An arginine stands out at this site: a fixed positive charge on a helix, surrounded by loops that offer mostly polar side chains, a histidine and a few greasy patches. It belongs to a SixA phosphatase family protein from Flavobacterium, and the sequence shown may be one domain of it. The binder is a nanobody, a single antibody domain that reaches its target mainly through three loops, CDR1, CDR2 and CDR3. Everything here about structure and binding is computed; none of it has been measured in a laboratory.

Target sequence: MKINMFVILTIVLFGCSSSDEPKPVKTVIYLIRHAEKADSSANPNLSAAGLQRANNWAIILQDVTFSSFYSTNYNRTLQTIEPTANSNDKEVELYNPANFSLEDVIAAHSGTNVMIVGHSNTIPQLINTYLGSNIYPEMAETEFGNLYKITIVDGVVSHEMTVHN

Starting binder: QVQLQESGGGLVQAGGSLRLSCAASGSLSNFSDTGWYRQAPGKEREFVAAIDIEGETFYADSVKGRFTISRDNAKNTVYLQMNSLKPEDTAVYYCAVDSMLEVNGYYWGQGTQVTVSS

Co-folded model of the target and the binder:
């Protein structure tokens, strides 16, 4: 008894959506003020407490792989960023606050993490200009532990500030 | 390519006041530090005061409380108000700026004499 089976192959043209969607592009900018300075001399170095804070930033951020590091041209900002930059085997890029924008940084470093070190007024100003409103106040002279995090996922912006002392 | 011109120096009695001015030919926003240094005869040039691009101020211990640095960005001018002047403040005062984008990129003015008589 011979059975002839016709197999009708129905091709369903529904694509597999899980592997076809583009992965989200995530860019994260980490911004801090310089750590404690040693004295009131011209271009002061970090104090012992400031050097400890700079090393603690590297520990706090140890699970982040950075593509780029930006600092103003001051001993205190360079020494603050140095432990984290060294742990990533990256050179530090100098920037001028007068012509520096988060919009440009995000466009240049899309899909990566960036660290920026600046000052008690310039860091909030840089963020507020990008956000388009006055969200973050200038830091008090004794505030050294603020970590600002700006996250962009496919153009959607979120932001937070945490304190690390 | 920046030119710095100091003015306001002169002879003053101890306890008196002077205001120094430093006019820059370029924008002060291009510099990380703008400040004042001084050199007495036979001595090394020493730091007096500085103001950074964000307005934070720094002073040598010897002048703190007597001298005030300020900046007018619209005029590209830095000022040093010197009060309660002492004979040991006698020196040539130099304006200086440090480059924001070059390590050790200092530019200096020609200096202005301040003489404090006892």
């Amino acid at each position: 008894m011979k059975i002839n089976m016709f197999v009708i192959l129905t091709i369903v043209l529904f694509g597999c959506s899980s592997s076809d969607e583009p992965k989200p592009v995530k860019t994260v900018i980490y911004l801090i003020r310089h750590a404690e300075k040693a004295d009131s001399s011209a271009n002061p170095n970090l104090s012992a407490a400031g050097l400890q804070r700079a090393n603690n930033w590297a520990i706090i951020l140890q699970d982040v792989t950075f593509s780029s590091f930006y600092s103003t041209n001051y001993n205190r900002t360079l020494q603050t960023i140095e432990p984290t930059a060294n742990s990533n085997d990256k050179e530090v890029e100098l920037y001028n606050p007068a012509n520096f924008s988060l919009e440009d940084v995000i466009a240049a470093h899309s899909g990566t993490n960036v660290m920026i070190v600046g000052h008690s007024n310039t860091i909030p100003q840089l963020i507020n200009t990008y956000l388009g409103s006055n969200i973050y106040p200038e830091m008090a002279e004794t505030e050294f532990g603020n970590l600002y995090k700006i996250t962009i996922v496919d153009g959607v912006v979120s932001h937070e500030m945490t304190v690390h002392n | 390519q920046v030119q710095l011109q100091e003015s306001g120096g002169g002879l003053v009695q101890a306890g008196g006041s002077l205001r120094l001015s430093c006019a820059a030919s370029g924008s002060l926003s291009n510099f990380s530090d703008t400040g004042w240094y001084r050199q007495a005869p036979g001595k090394e040039r020493e730091f007096v005061a500085a103001i950074d691009i964000e307005g934070e101020t720094f002073y040598a211990d010897s002048v703190k409380g007597r001298f005030t640095i300020s900046r007018d960005n619209a005029k590209n001018t830095v000022y040093l108000q010197m009060n309660s002047l002492k004979p040991e403040d006698t020196a040539v005062y130099y304006c200086a700026v440090d480059s924001m984008l070059e390590v050790n990129g200092y530019y200096w003015g020609q200096g202005t004499q301040v003489t404090v008589s006892s």

Residues are numbered sequentially along each chain, not by an antibody scheme. The arginine is the target's Arg76. In the starting model the binder's Asp52 forms a salt bridge with it, and Ile53 and Glu54 sit close by in CDR2. On CDR3, Met100 and Leu101 cover the target's loop around Asn96. This starting binder is the first current lead.

### Mutant 1: E54V

Glu54 lies in CDR2 of the binder, where its side chain rests against the target's His119. The mutation E54V swaps a charged side chain for a smaller, greasy one.

True or false: compared with the current lead, E54V changes predicted binding very little?

False; predicted binding deteriorates, and the lead stays as it was. The model does not settle on a placement for Val54, so no new contacts can be read. Losing the negative charge near a histidine and an arginine may be part of the cost.

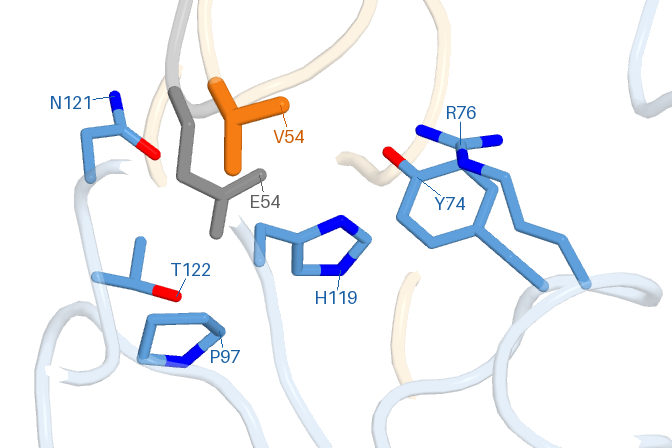
E54V in close-up, with the old side chain in gray, the new one in orange and the target's Arg76, His119 and Asn121 among the residues in blue. Here and below, any dashes link polar atoms that lie close in one sampled model; the discussion ignores those that don't recur across predictions.

### Mutant 2: D52H

Asp52, also in CDR2, packs against the target's Tyr74 and forms the salt bridge with Arg76. The mutation D52H puts an aromatic ring there and removes the acid.

Is this binder expected to be a worse binder after D52H than the current lead is?

Yes, much worse by prediction, so Asp52 stays. The modelled position of His52 is too uncertain to give contacts. Histidine cannot supply the negative charge that pairs with Arg76, which probably explains much of the drop.

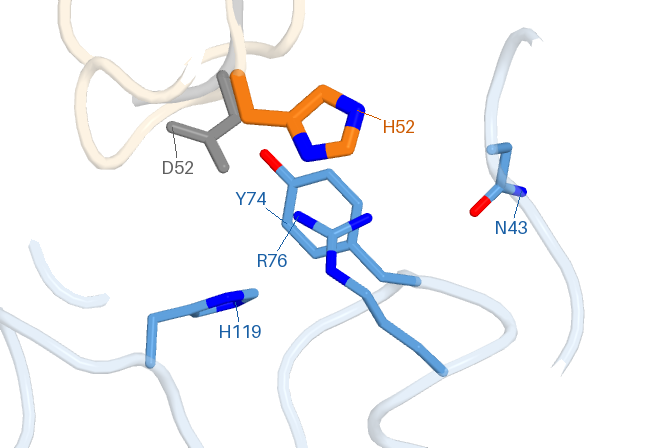
D52H laid onto the earlier design's pose, near the target's Tyr74, Arg76 and His119.

### Mutant 3: I53G

Ile53 is the next residue along CDR2. Its backbone hydrogen-bonds to the target's Tyr74, while its side chain packs on Pro97. The mutation I53G removes that side chain altogether.

Say we engineer I53G into the binder. Gain, loss, or no real change in predicted binding?

Loss, and a large one; the lead is unchanged. No reliable arrangement emerges for Gly53. Glycine has no side chain to lay against the proline, so the missing greasy contact is a likely reason.

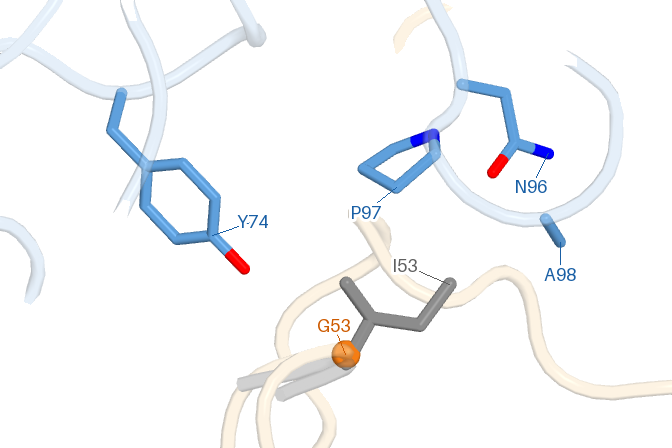
I53G laid onto the earlier design's pose, beside the target's Tyr74, Asn96 and Pro97.

### Mutant 4: I53V

The same Ile53, with the same contacts to Tyr74 and Pro97, now meets a gentler mutation. I53V keeps a branched, greasy side chain but trims one carbon.

If I53V were adopted, would the predictions call it worth keeping for binding?

No, predicted binding declines with it, though less severely than with glycine, and Ile53 remains. The new contacts are again unresolved. Together the two mutants suggest that side-chain size matters here.

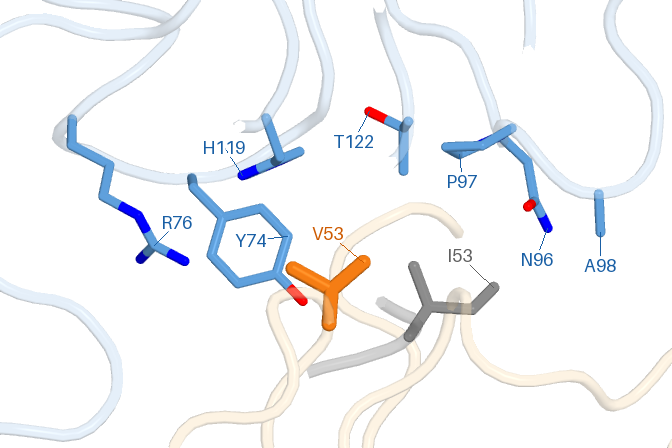
I53V in close-up, with the target's Tyr74, Pro97 and His119 among the residues drawn.

### Mutant 5: L101F

Leu101 sits in CDR3 and packs against three target residues in a row: Leu94, Tyr95 and Asn96. The mutation L101F replaces it with a larger, flat aromatic ring.

Is L101F likely to be harmful to binding?

Yes, likely harmful by prediction, and the lead keeps its leucine. The model gives no dependable contacts for Phe101. The bulkier ring may fit this stretch less well, but with the pose unclear that is only a guess.

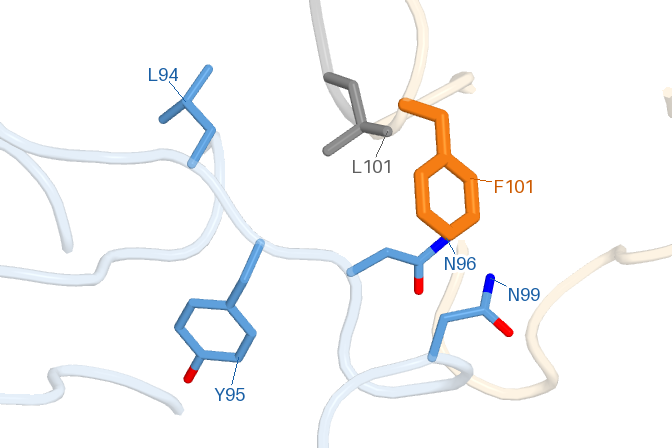
L101F in close-up, against the target's Leu94, Tyr95, Asn96 and Asn99.

### Mutant 6: M100L

Met100, Leu101's neighbor in CDR3, packs on the target's Asn96 and Pro97. The mutation M100L stays greasy but exchanges a long, flexible side chain for a shorter, branched one.

How does the M100L variant stack up against the current lead on predicted binding?

Behind it, so Met100 stays. Leu100's contacts cannot be assigned with confidence. Since both residues are hydrophobic, the difference may lie in length and shape, though the model doesn't show how.

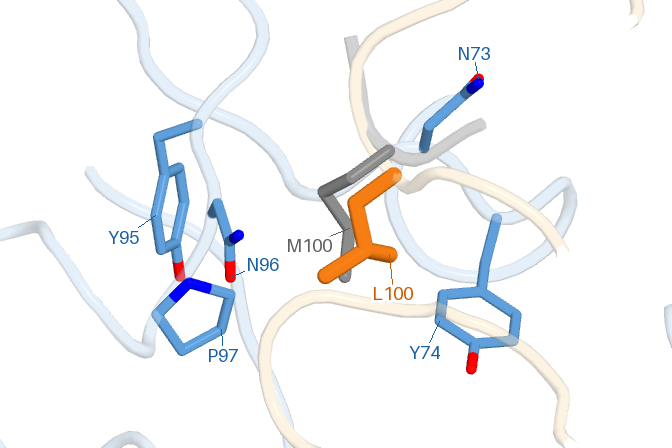
M100L in close-up, with the target's Tyr74, Asn96 and Pro97 among the residues drawn.

### Mutant 7: D33N

Asp33 is in CDR1, and makes only slight contact with the target's Asn43 and Tyr74. The mutation D33N keeps nearly the same size and shape but trades the negative charge for a neutral amide.

True or false: D33N leaves predicted binding much as it is in the current lead?

False; predicted binding improves, and D33N is carried forward into a new lead. The Asn33 side chain now hydrogen-bonds to the backbone of the target's Ala42. That added bond is a plausible source of the gain.

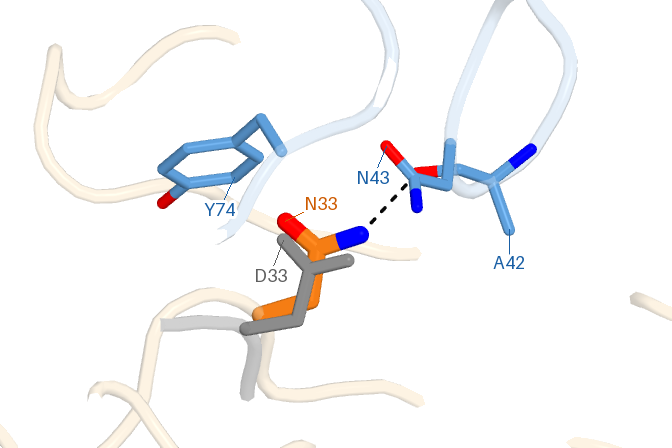
D33N in close-up, beside the target's Ala42, Asn43 and Tyr74.

### Mutant 8: F58S

Phe58 is at the far end of CDR2. In the current lead it packs on the target's Ser40, Ser41 and Pro44. The mutation F58S replaces this large aromatic ring with a small polar side chain.

Does F58S make this a worse binder than the current lead, as far as the model can tell?

No, it is predicted to bind better, and the lead now carries both D33N and F58S. Ser58 packs on Ser41 alone, so the contacts by themselves don't account for the gain. A small polar group may simply suit this serine-lined patch better than an aromatic ring.

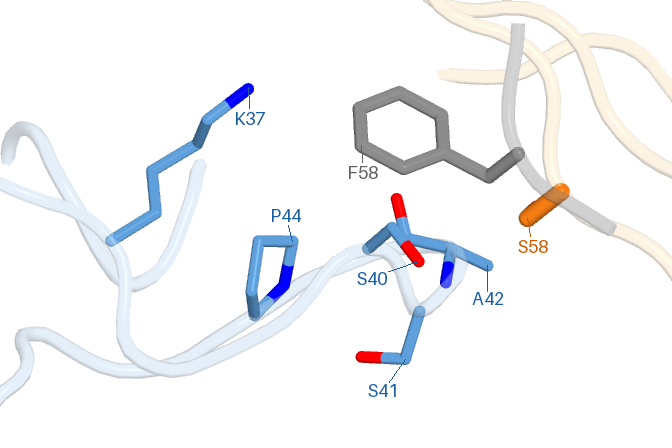
F58S in close-up, with the target's Ser40, Ser41 and Pro44 among the residues drawn.

### Mutant 9: L101Y

Back in CDR3, Leu101 still packs on the target's Leu94, Tyr95 and Asn96. The mutation L101Y brings in an aromatic ring that also carries a hydroxyl group.

Put L101Y into the binder: gain, loss, or no real change in predicted binding?

Loss, and the lead stands. Tyr101 hydrogen-bonds to Asn96 and Asn99 and packs on Asn96, but its packing on Leu94 and Tyr95 is gone. The new polar contacts probably don't repay the lost greasy ones.

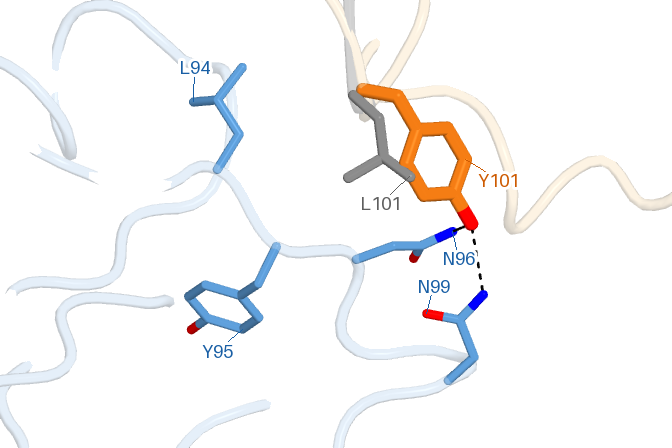
L101Y in close-up, against the target's Leu94, Tyr95, Asn96 and Asn99.

### Mutant 10: T57K

Thr57 is in CDR2, next to Ser58, and has no steady contact with the target. The mutation T57K adds a long, positively charged side chain.

Would T57K be worth adopting for the sake of predicted binding?

Not especially; predicted binding barely changes, and the lead keeps Thr57. Lys57 finds no steady partner on the target either, which fits the flat result.

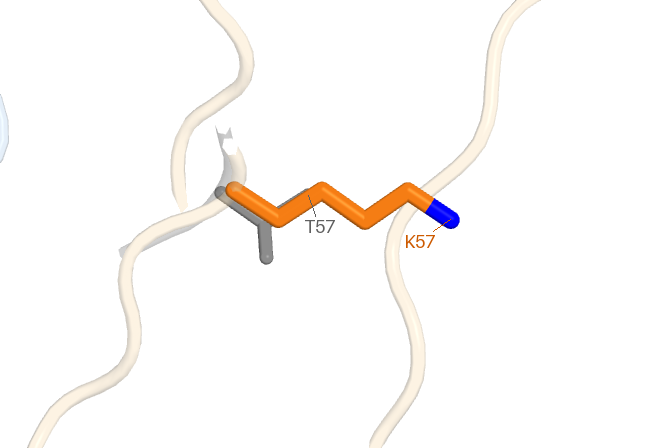
T57K in close-up, with no target residue near enough to be drawn.

### Mutant 11: N33L

Asn33, brought in by D33N, holds its side-chain hydrogen bond to the backbone of the target's Ala42. The mutation N33L gives a side chain of similar size with no polar group.

Is N33L likely to harm binding?

Yes, the prediction is for weaker binding, and Asn33 stays. Leu33 packs on Ala42 and Tyr74 but cannot make the side-chain hydrogen bond. Here greasy contact seems a poor substitute for it.

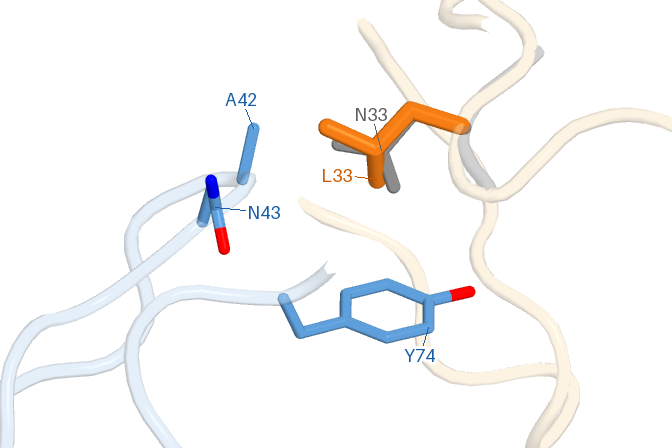
N33L in close-up, beside the target's Ala42, Asn43 and Tyr74.

### Mutant 12: L101F

L101F returns, this time on a lead that carries D33N and F58S. Leu101 has the same three packing partners as before: Leu94, Tyr95 and Asn96.

How does this L101F variant compare with the current lead on predicted binding?

Far behind it, and the lead is unchanged. This time the pose is readable: Phe101 packs only on Asn96. As with tyrosine, contact with Leu94 and Tyr95 disappears, which likely contributes to the drop.

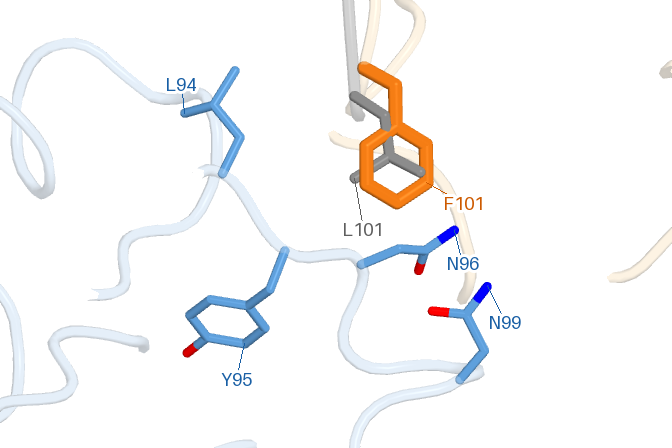
L101F on the later lead, against the target's Leu94, Tyr95, Asn96 and Asn99.

### Mutant 13: D52K

Asp52 still packs on Tyr74 and pairs with the target's Arg76. The mutation D52K reverses its charge, from negative to positive.

True or false: D52K makes very little difference to predicted binding, set against the current lead?

False; predicted binding deteriorates sharply, and Asp52 stays. Lys52 has no trustworthy placement in the model. A positive charge facing Arg76 should repel it, a likely reason for the fall.

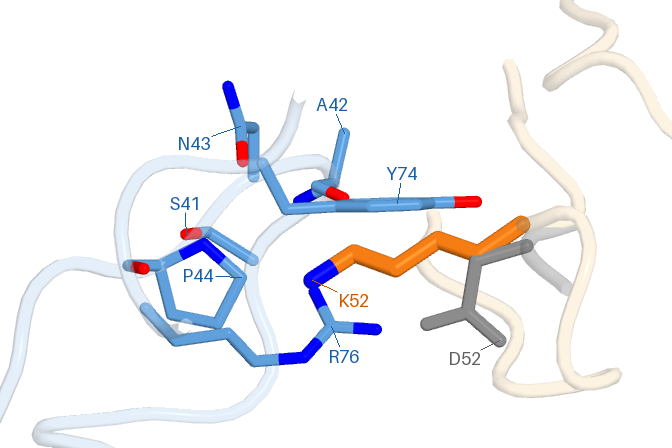
D52K laid onto the earlier design's pose, with the target's Asn43, Tyr74 and Arg76 among the residues drawn.

### Mutant 14: I53Y

In the current lead, Ile53 is well buried in contacts. Its backbone hydrogen-bonds to the target's Tyr74 and Asn121, and it packs on Tyr74, Pro97, His119 and Thr122. The mutation I53Y puts a much larger aromatic side chain there.

Is the I53Y binder predicted to be worse than the current lead?

Yes, by a wide margin, and Ile53 is kept. Where Tyr53 would sit remains unclear. With so many target residues close around this position, the extra bulk may be hard to fit.

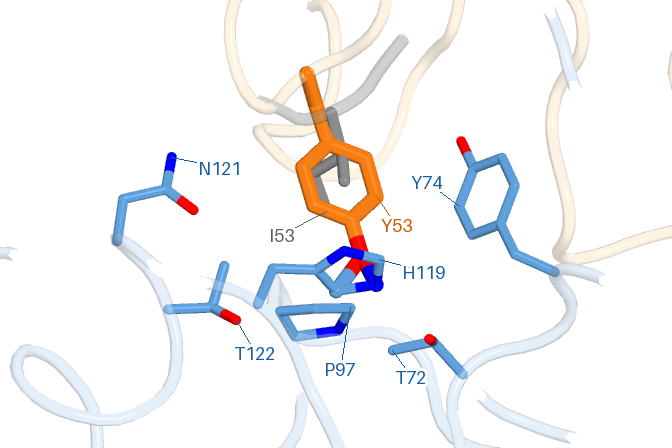
I53Y in close-up, with the target's Tyr74, Pro97, His119 and Thr122 among the residues drawn.

### Mutant 15: N33S

Asn33 again, with its side-chain hydrogen bond to the backbone of Ala42. The mutation N33S keeps a polar side chain but a shorter one.

Suppose N33S goes into the binder. Gain, loss, or no real change in predicted binding?

Loss, so Asn33 stays. Ser33 only grazes Tyr74, and the bond to Ala42 is gone. The shorter side chain probably can't reach as far.

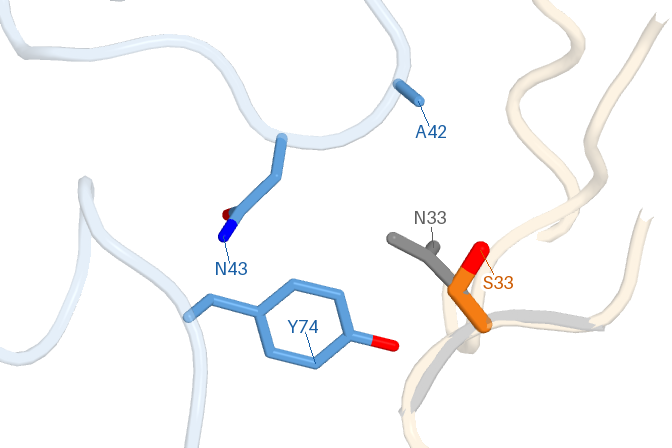
N33S in close-up, beside the target's Ala42, Asn43 and Tyr74.

### What this target wants from a binder

The best design overall is the lead carrying D33N and F58S, predicted to bind far better than the starting binder.

Final binder: QVQLQESGGGLVQAGGSLRLSCAASGSLSNFSNTGWYRQAPGKEREFVAAIDIEGETSYADSVKGRFTISRDNAKNTVYLQMNSLKPEDTAVYYCAVDSMLEVNGYYWGQGTQVTVSS

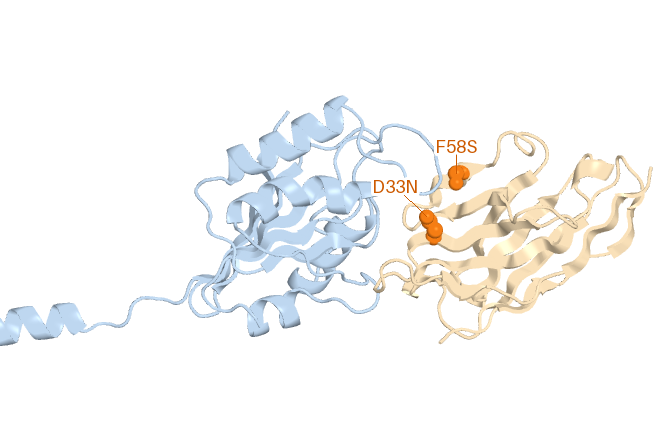
The whole final complex, with the target in pale blue, the binder in pale orange and the side chains changed by D33N and F58S as orange spheres.

The predictions favor an acid facing Arg76. At position 52, both histidine and lysine bring large losses, so keep aspartate and avoid positive charge. Glu54 also looks worth keeping: in the final model it forms salt bridges with the target's Arg33 and Arg76, though valine is the only replacement tried, and only on the starting binder.

Position 53 favors isoleucine: valine, glycine and tyrosine all lose, so both trimming and large added bulk look risky. Position 101 favors leucine, which covers Leu94, Tyr95 and Asn96 where aromatic rings do not. Methionine beats leucine at position 100, on the evidence of one mutant.

Position 33 favors a polar side chain long enough to hydrogen-bond to the backbone of Ala42. Asparagine does better there than aspartate, leucine or serine. At position 58, small and polar is preferred to a large aromatic, for reasons the contacts leave open. Position 57 seems to matter little, at least for lysine.

One loose end remains: in the final model the binder's Glu56 lies close to the target's Glu141, a pairing of like charges that no mutant here tests.